# Nanobody mutations against a Bacillales transferase

The site on this Bacillales transferase poses a problem of mixed charge. It is a largely helical surface where glutamates lie among arginines, a lysine and little exposed hydrocarbon, so a binder must pay for stripping water from charges of both signs. Every structure and binding outcome here was predicted in silico, and none was measured.

Target sequence: MIYNFEGQKPDVHESVYLAPNTYIIGNVKLEADVSIWFNSVLRGDNDSIKIGTGTNVQEGTMIHVDEGYPVTIGQNVTIGHNCVIHGCTIEDGALIGMGAIILNGAQIKAGAVIAAGAVVGENKVIEGNMLAAGVPARTLKPVQEELQERILGGAEFYRKNALKFRRAGIL

Starting nanobody: DVQLVESGGGVVQPGGSLRLSCVASGYTFDDYSLGWYRQAPGKEREKVAHIINEYIIRYADSAKGRFTISRDESKNTVYLQMNSLRPEDTAAYYCRALSLLTGDKYWGQGTLVTVSS

Predicted starting complex, target first:
Amino acid sequence: MIYNFEGQKPDVHESVYLAPNTYIIGNVKLEADVSIWFNSVLRGDNDSIKIGTGTNVQEGTMIHVDEGYPVTIGQNVTIGHNCVIHGCTIEDGALIGMGAIILNGAQIKAGAVIAAGAVVGENKVIEGNMLAAGVPARTLKPVQEELQERILGGAEFYRKNALKFRRAGIL
Amino acid sequence: DVQLVESGGGVVQPGGSLRLSCVASGYTFDDYSLGWYRQAPGKEREKVAHIINEYIIRYADSAKGRFTISRDESKNTVYLQMNSLRPEDTAAYYCRALSLLTGDKYWGQGTLVTVSS
């Protein structure tokens, strides 16, 4: 479901896959080949949400913003199941593990991996190509080059899978 | 089983060009990241490039701007076009397939590239 709110209309590229029971509200821009999976909510009422080409937002993920804290997600990012993405920046090729919580002002740099269930605190910066984990999250080690490659492969897997679901008429 | 056969190596002068080919069998192209690696004498094997599809391609810094990786799904072949070759590019070049589903890796036997005057 796509909703206008207070004069703000979502800008959804024609190639985007929106699974059933998804909600896209207000100031939201979804670029080409983005997929939003079942039960996810993107509420761009207090600021903007922008999601770059090829990014997948998996089931049950909640994306919200506060004034002065927009959400910007880069290209080929994977946002795992049941994440809370709130007022933060996530750069290209990053992986947000299922159940992670990313808070206002946090910056997840390119290729970083946030472990499942981690909580990245307000204004925390996770440097590129680093693995961070825990509550609160802290950087543990560099992400191995082969894992980076597989993460990008996972984003491509979701792009192809979205095409399959669209062709099956699951809209 | 995935099998990879490289070809196209040889001796070339500095500034020259070579095109390496790797023919693959035993899998569907869509489930693998395909790449080129190289190993100079006395050094560890290093990545040159990999390709998942025409939109997701990565190069090592040493290859960026000079080398181009591409694939032809109809021929199950991945290519490495090497331009502006330098003596430090001398190495055995290996094709690698990485299963995106299992993480299993498959290597070819390599093709030798020698850049010398």

Residues are numbered sequentially along each chain, not by an antibody scheme. All mutations were in the binder, and each mutant was built on and compared with the baseline, the best design up to that point.

## 1. N53D and L98G

N53 in CDR2 hydrogen-bonded to target E156, and L98 in CDR3 lay against target E146 and E149. Replacing them reduced predicted binding sharply, and the model could not place the mutant reliably. Aspartate may have repelled E156, while glycine would have removed the leucine's packing.

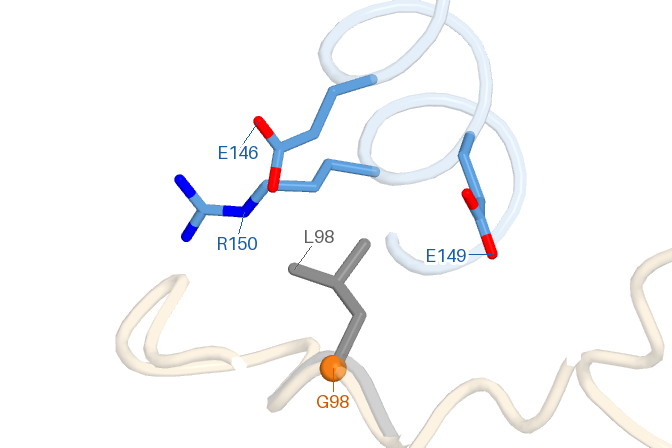
L98G is overlaid on the earlier pose near target E146, E149 and R150, with the old side chain gray, the new one orange and target residues blue. Here and below, any dashes link polar atoms that lie close in one sampled model; a bond that most other predictions lack is treated as absent in the text.

## 2. N53K and R96K

Here lysines replaced both N53, the partner of target E156, and CDR3's R96, which formed a salt bridge with target E149. Predicted affinity fell steeply, with no dependable pose. Positive charge alone was evidently insufficient, though either mutation could have been responsible.

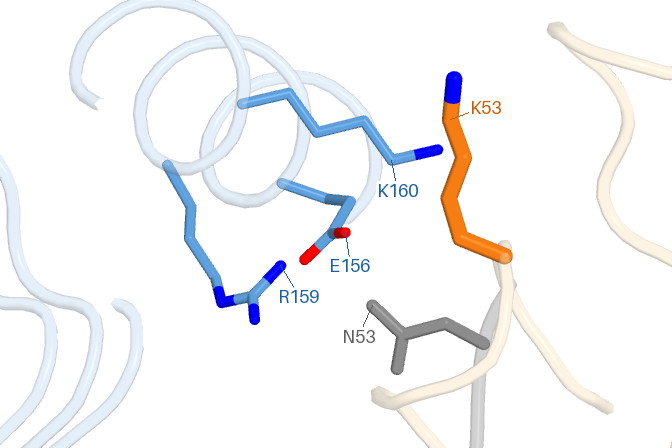
N53K is shown with target E156, R159 and K160.

## 3. S33N and N53D

Binder S33 in CDR1 hydrogen-bonded to and rested against target E149, while N53 engaged target E156. The pair was predicted to be very harmful, and the binding mode became uncertain. Asparagine may have crowded E149, and aspartate again brought an acid toward E156.

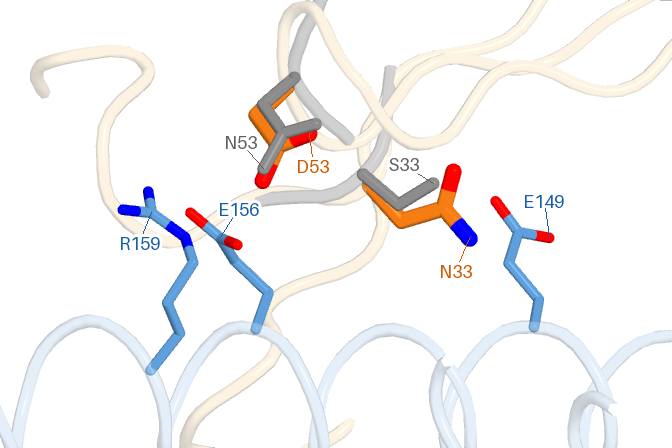
N53D and S33N are overlaid on the earlier pose beside target E149, E156 and R159.

## 4. Y55R

Y55 in CDR2 had no consistent contact with the target. With arginine there, predicted binding improved, and this mutant became the baseline. R55 formed a salt bridge with target D33 and lay against target R159 despite their like charges. Binder D30 also paired with target K160, while binder I52 lost touch with target E156. The reach to D33 probably outweighed the nearby repulsion.

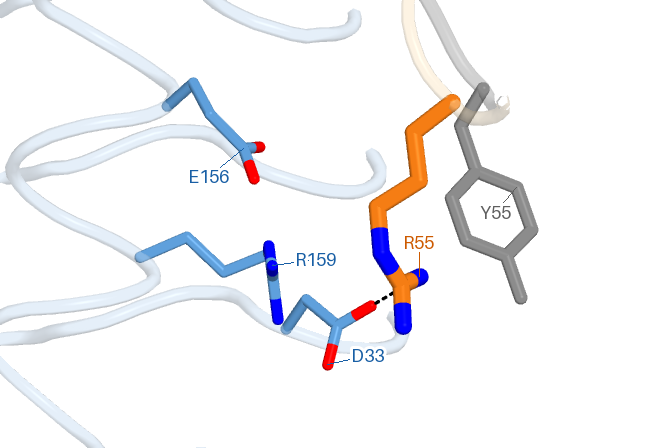
Y55R is shown with target D33, E156 and R159.

## 5. I52V and R96G

I52 in CDR2 packed against target L152, and R96 paired with target E149. Shortening both was expected to reduce affinity greatly, and no convincing complex emerged. Losing hydrophobic contact and a charge pair together may have been too costly.

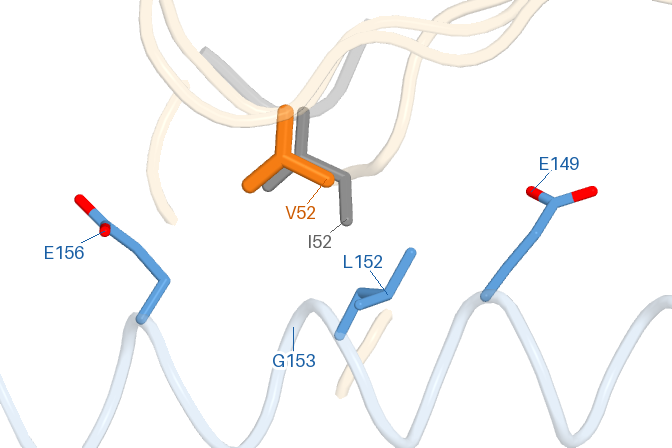
I52V is shown with target E149, L152, G153 and E156.

## 6. L101Y and G103D

In CDR3, L101 made a backbone hydrogen bond to target R150, which G103 only grazed. Predicted binding was essentially unchanged, so the baseline stayed. Y101 brushed target F157, and D103 remained marginal to R150. Backbone bonding to R150 shifted from binder L100 and L101 to S99 and T102, suggesting that the loop could hold this arginine in more than one way.

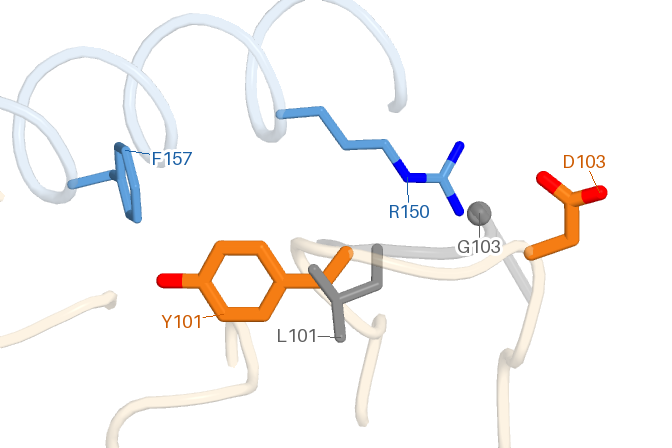
L101Y and G103D are shown with target R150 and F157.

## 7. D30K and I52L

D30 in CDR1 formed a salt bridge with target K160, and I52 sat against target L152. These mutations were predicted to be harmless but no real help, and were not kept. K30 found no lasting partner, and L52 preserved the L152 contact, although binder R58 lost it. The K160 bridge therefore looked dispensable.

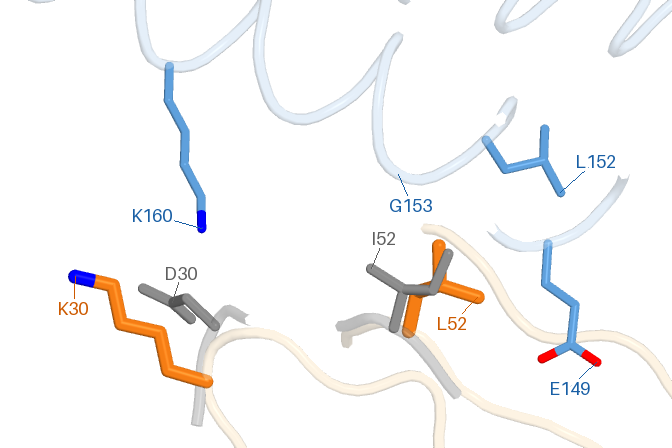
I52L and D30K are shown with target E149, L152, G153 and K160.

## 8. R96E and S99D

R96 paired with target E149, while S99 in CDR3 only skimmed target R150. Predicted affinity fell drastically, leaving no trustworthy pose. Glutamate at 96 probably turned attraction to E149 into repulsion, and the added aspartate may have compounded this near so many target acids.

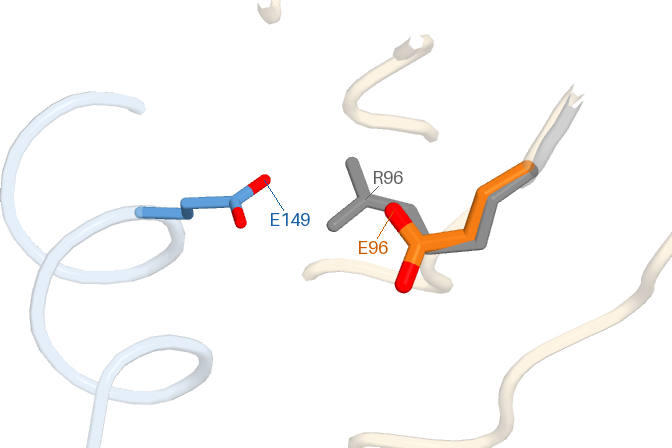
R96E is overlaid on the earlier pose next to target E149.

## 9. N53S and S99H

N53 hydrogen-bonded to target E156, and S99 lay at the fringe of target R150. The combination was predicted to be helpful and became the new baseline. S53 kept the hydrogen bond and also packed against E156, while H99 stayed peripheral. Binder I52 gained contact with target G153 and E156, and binder S33 with target E149. The smaller serine may have let CDR2 settle closer, but its effect was not separated from the histidine's.

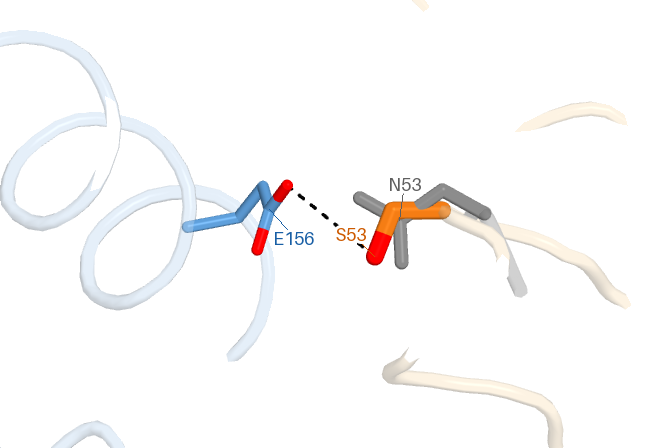
N53S is shown with target E156.

## 10. D30H and K105D

D30 paired with target K160, and K105 in CDR3 lay along target E146 in a salt bridge. Predicted binding was greatly reduced. H30 made a backbone hydrogen bond to target R150, D105 lost steady contact, and binder R55 parted from target D33, suggesting a shifted pose. Since mutant 7 had tolerated losing D30, the charge reversal facing E146 was the likelier cause.

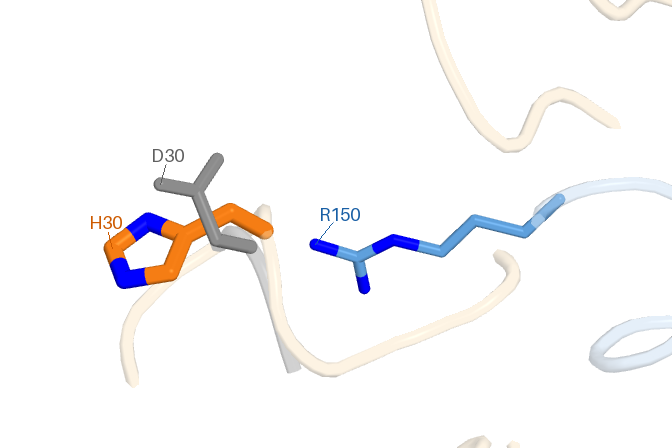
D30H is shown near target R150, with the old binder overlaid on the new pose.

## 11. S33A and H99S

Binder S33 offered its hydroxyl to target E149, whereas H99 hardly met target R150. The mutant was expected to reduce affinity. A33 lost the hydrogen bond and only grazed E149, and S99 was as peripheral as the histidine. The missing hydroxyl was the more visible explanation, although reverting position 99 may also have contributed.

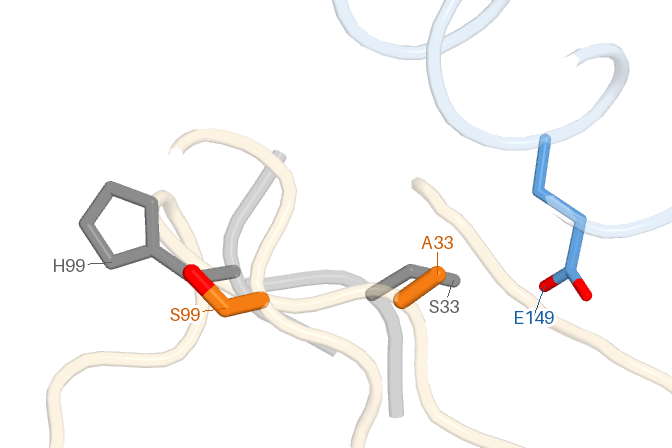
S33A and H99S are shown with target E149.

## 12. I56R and R96Y

I56 in CDR2 rested on target N76, L152 and E156, and R96 bridged to target E149. A large fall in predicted affinity followed, and the model settled on no clear pose. Arginine may have suited the L152 patch poorly, and tyrosine could not replace the charge at 96.

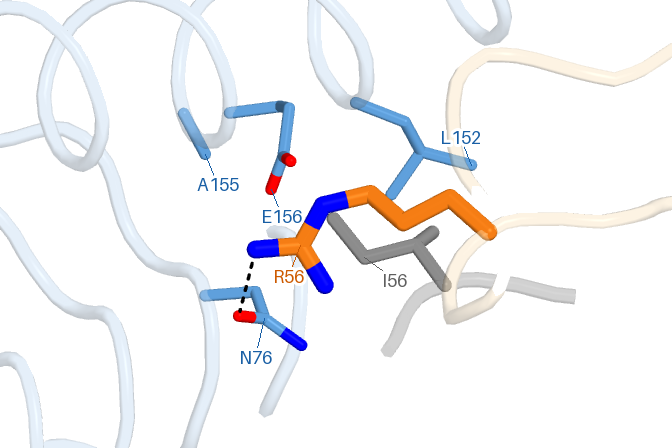
I56R is shown with target N76, L152, A155 and E156.

## 13. R58Q and L101K

R58 in CDR2 leaned on target L152, and L101 bonded to target R150 through its backbone. Together these mutations were expected to enhance affinity, and both entered the baseline. Q58 retained only a glancing contact with L152, and K101 kept the backbone bond. The contacts did not explain the gain.

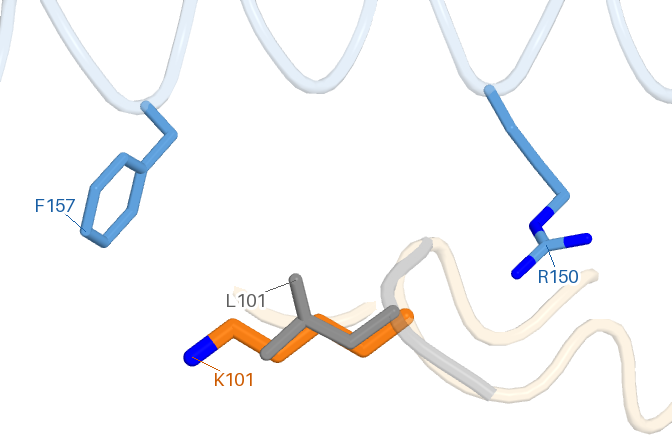
L101K is shown with target R150 and F157.

## 14. I52F and R96H

I52 by now spanned target E149, L152, G153 and E156, while R96 still paired with E149. The changes were predicted to be severely harmful. F52 lost E156, and H96 scarcely reached E149. Binder S33 and H50 also lost E149, which instead met binder Y37 and K47. The bulky ring, the shorter and mostly neutral histidine, or both may have disturbed the fit.

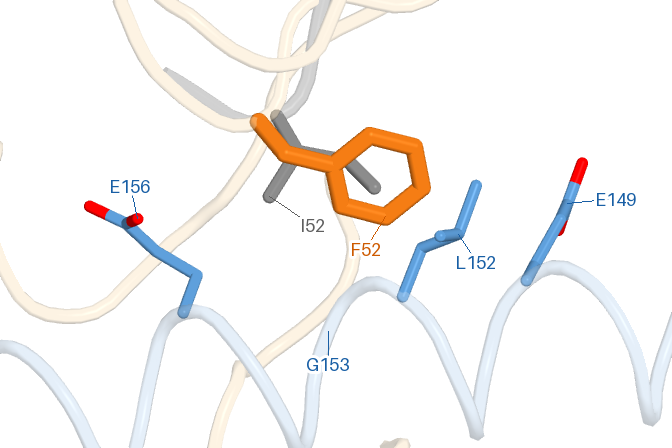
I52F is shown with target E149, L152, G153 and E156.

## 15. R96K and L100N

R96 held target E149, and L100 in CDR3 covered target R150 and G153 while bonding to R150 through its backbone. Predicted affinity fell. K96 bridged to both target E146 and E149, but binder S33 and I52 lost contact with E149. N100 kept the backbone bond and the G153 contact but no longer packed against R150. Lysine apparently preserved the charge without the surrounding geometry, though the lost leucine could equally have mattered.

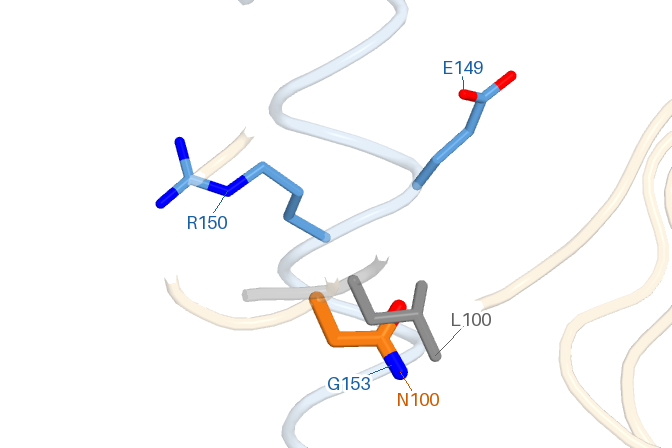
L100N is shown with target E149, R150 and G153.

## 16. R55N and R96G

R55 and R96 formed salt bridges with target D33 and E149, respectively. Without them, predicted binding was reduced. N55 still lay against target R159 but lost D33, and G96 made no lasting contact. The lost charge pairs were the probable cause. The drop was smaller than in mutant 5, so R96G did not always abolish the pose.

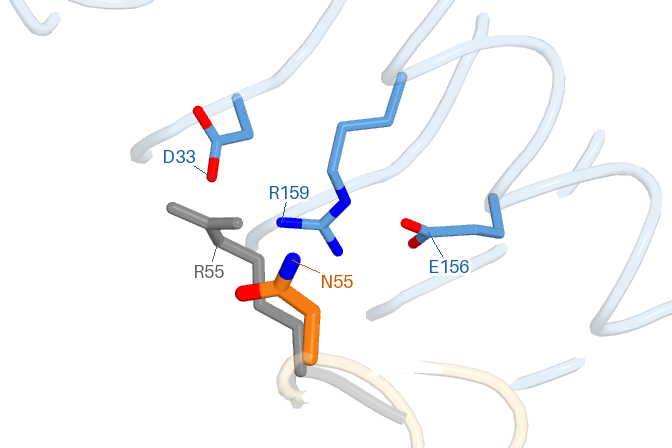
R55N is shown with target D33, E156 and R159.

## The final design

Mutant 13 was the best overall, carrying N53S, Y55R, R58Q, S99H and L101K. Its predicted binding was far better than the starting nanobody's, and its interface was modelled with confidence.

Final nanobody: DVQLVESGGGVVQPGGSLRLSCVASGYTFDDYSLGWYRQAPGKEREKVAHIISERIIQYADSAKGRFTISRDESKNTVYLQMNSLRPEDTAAYYCRALHLKTGDKYWGQGTLVTVSS

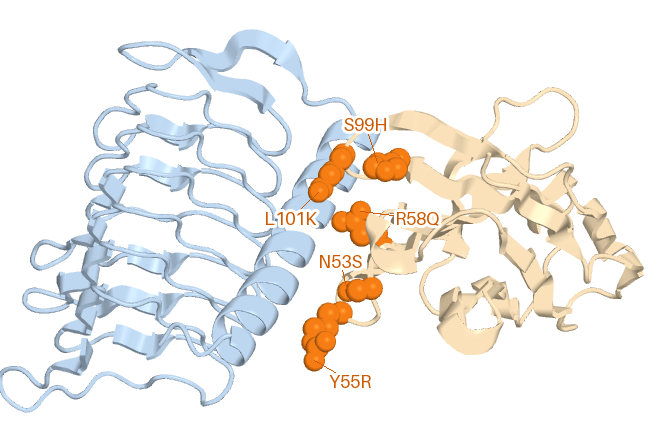
The final complex is shown with the target pale blue, the binder pale orange and the side chains that differ from the start as orange spheres.

## What this target wants

The predictions favor positive side chains facing the target's acids. Binder R96 paired with E149, K105 with E146, framework K47 with E145, and R55 with D33. Only Y55R was tested alone, but every mutant that replaced R96 had lower predicted affinity, even with lysine.

They also favor small hydroxyl side chains at binder positions 33 and 53, bonding to target E149 and E156. Aliphatic residues at 52, 56, 98 and 100 covered target L152, G153 and the hydrocarbon parts of the charged side chains, while the CDR3 backbone held target R150. Binder positions 30, 101 and 103 appeared more forgiving.

With the caveat that these changes came in pairs, the predictions argue against acids at binder positions 53, 96 and 105, lysine at 53, phenylalanine at 52, arginine at 56, and removing the hydroxyl at 33.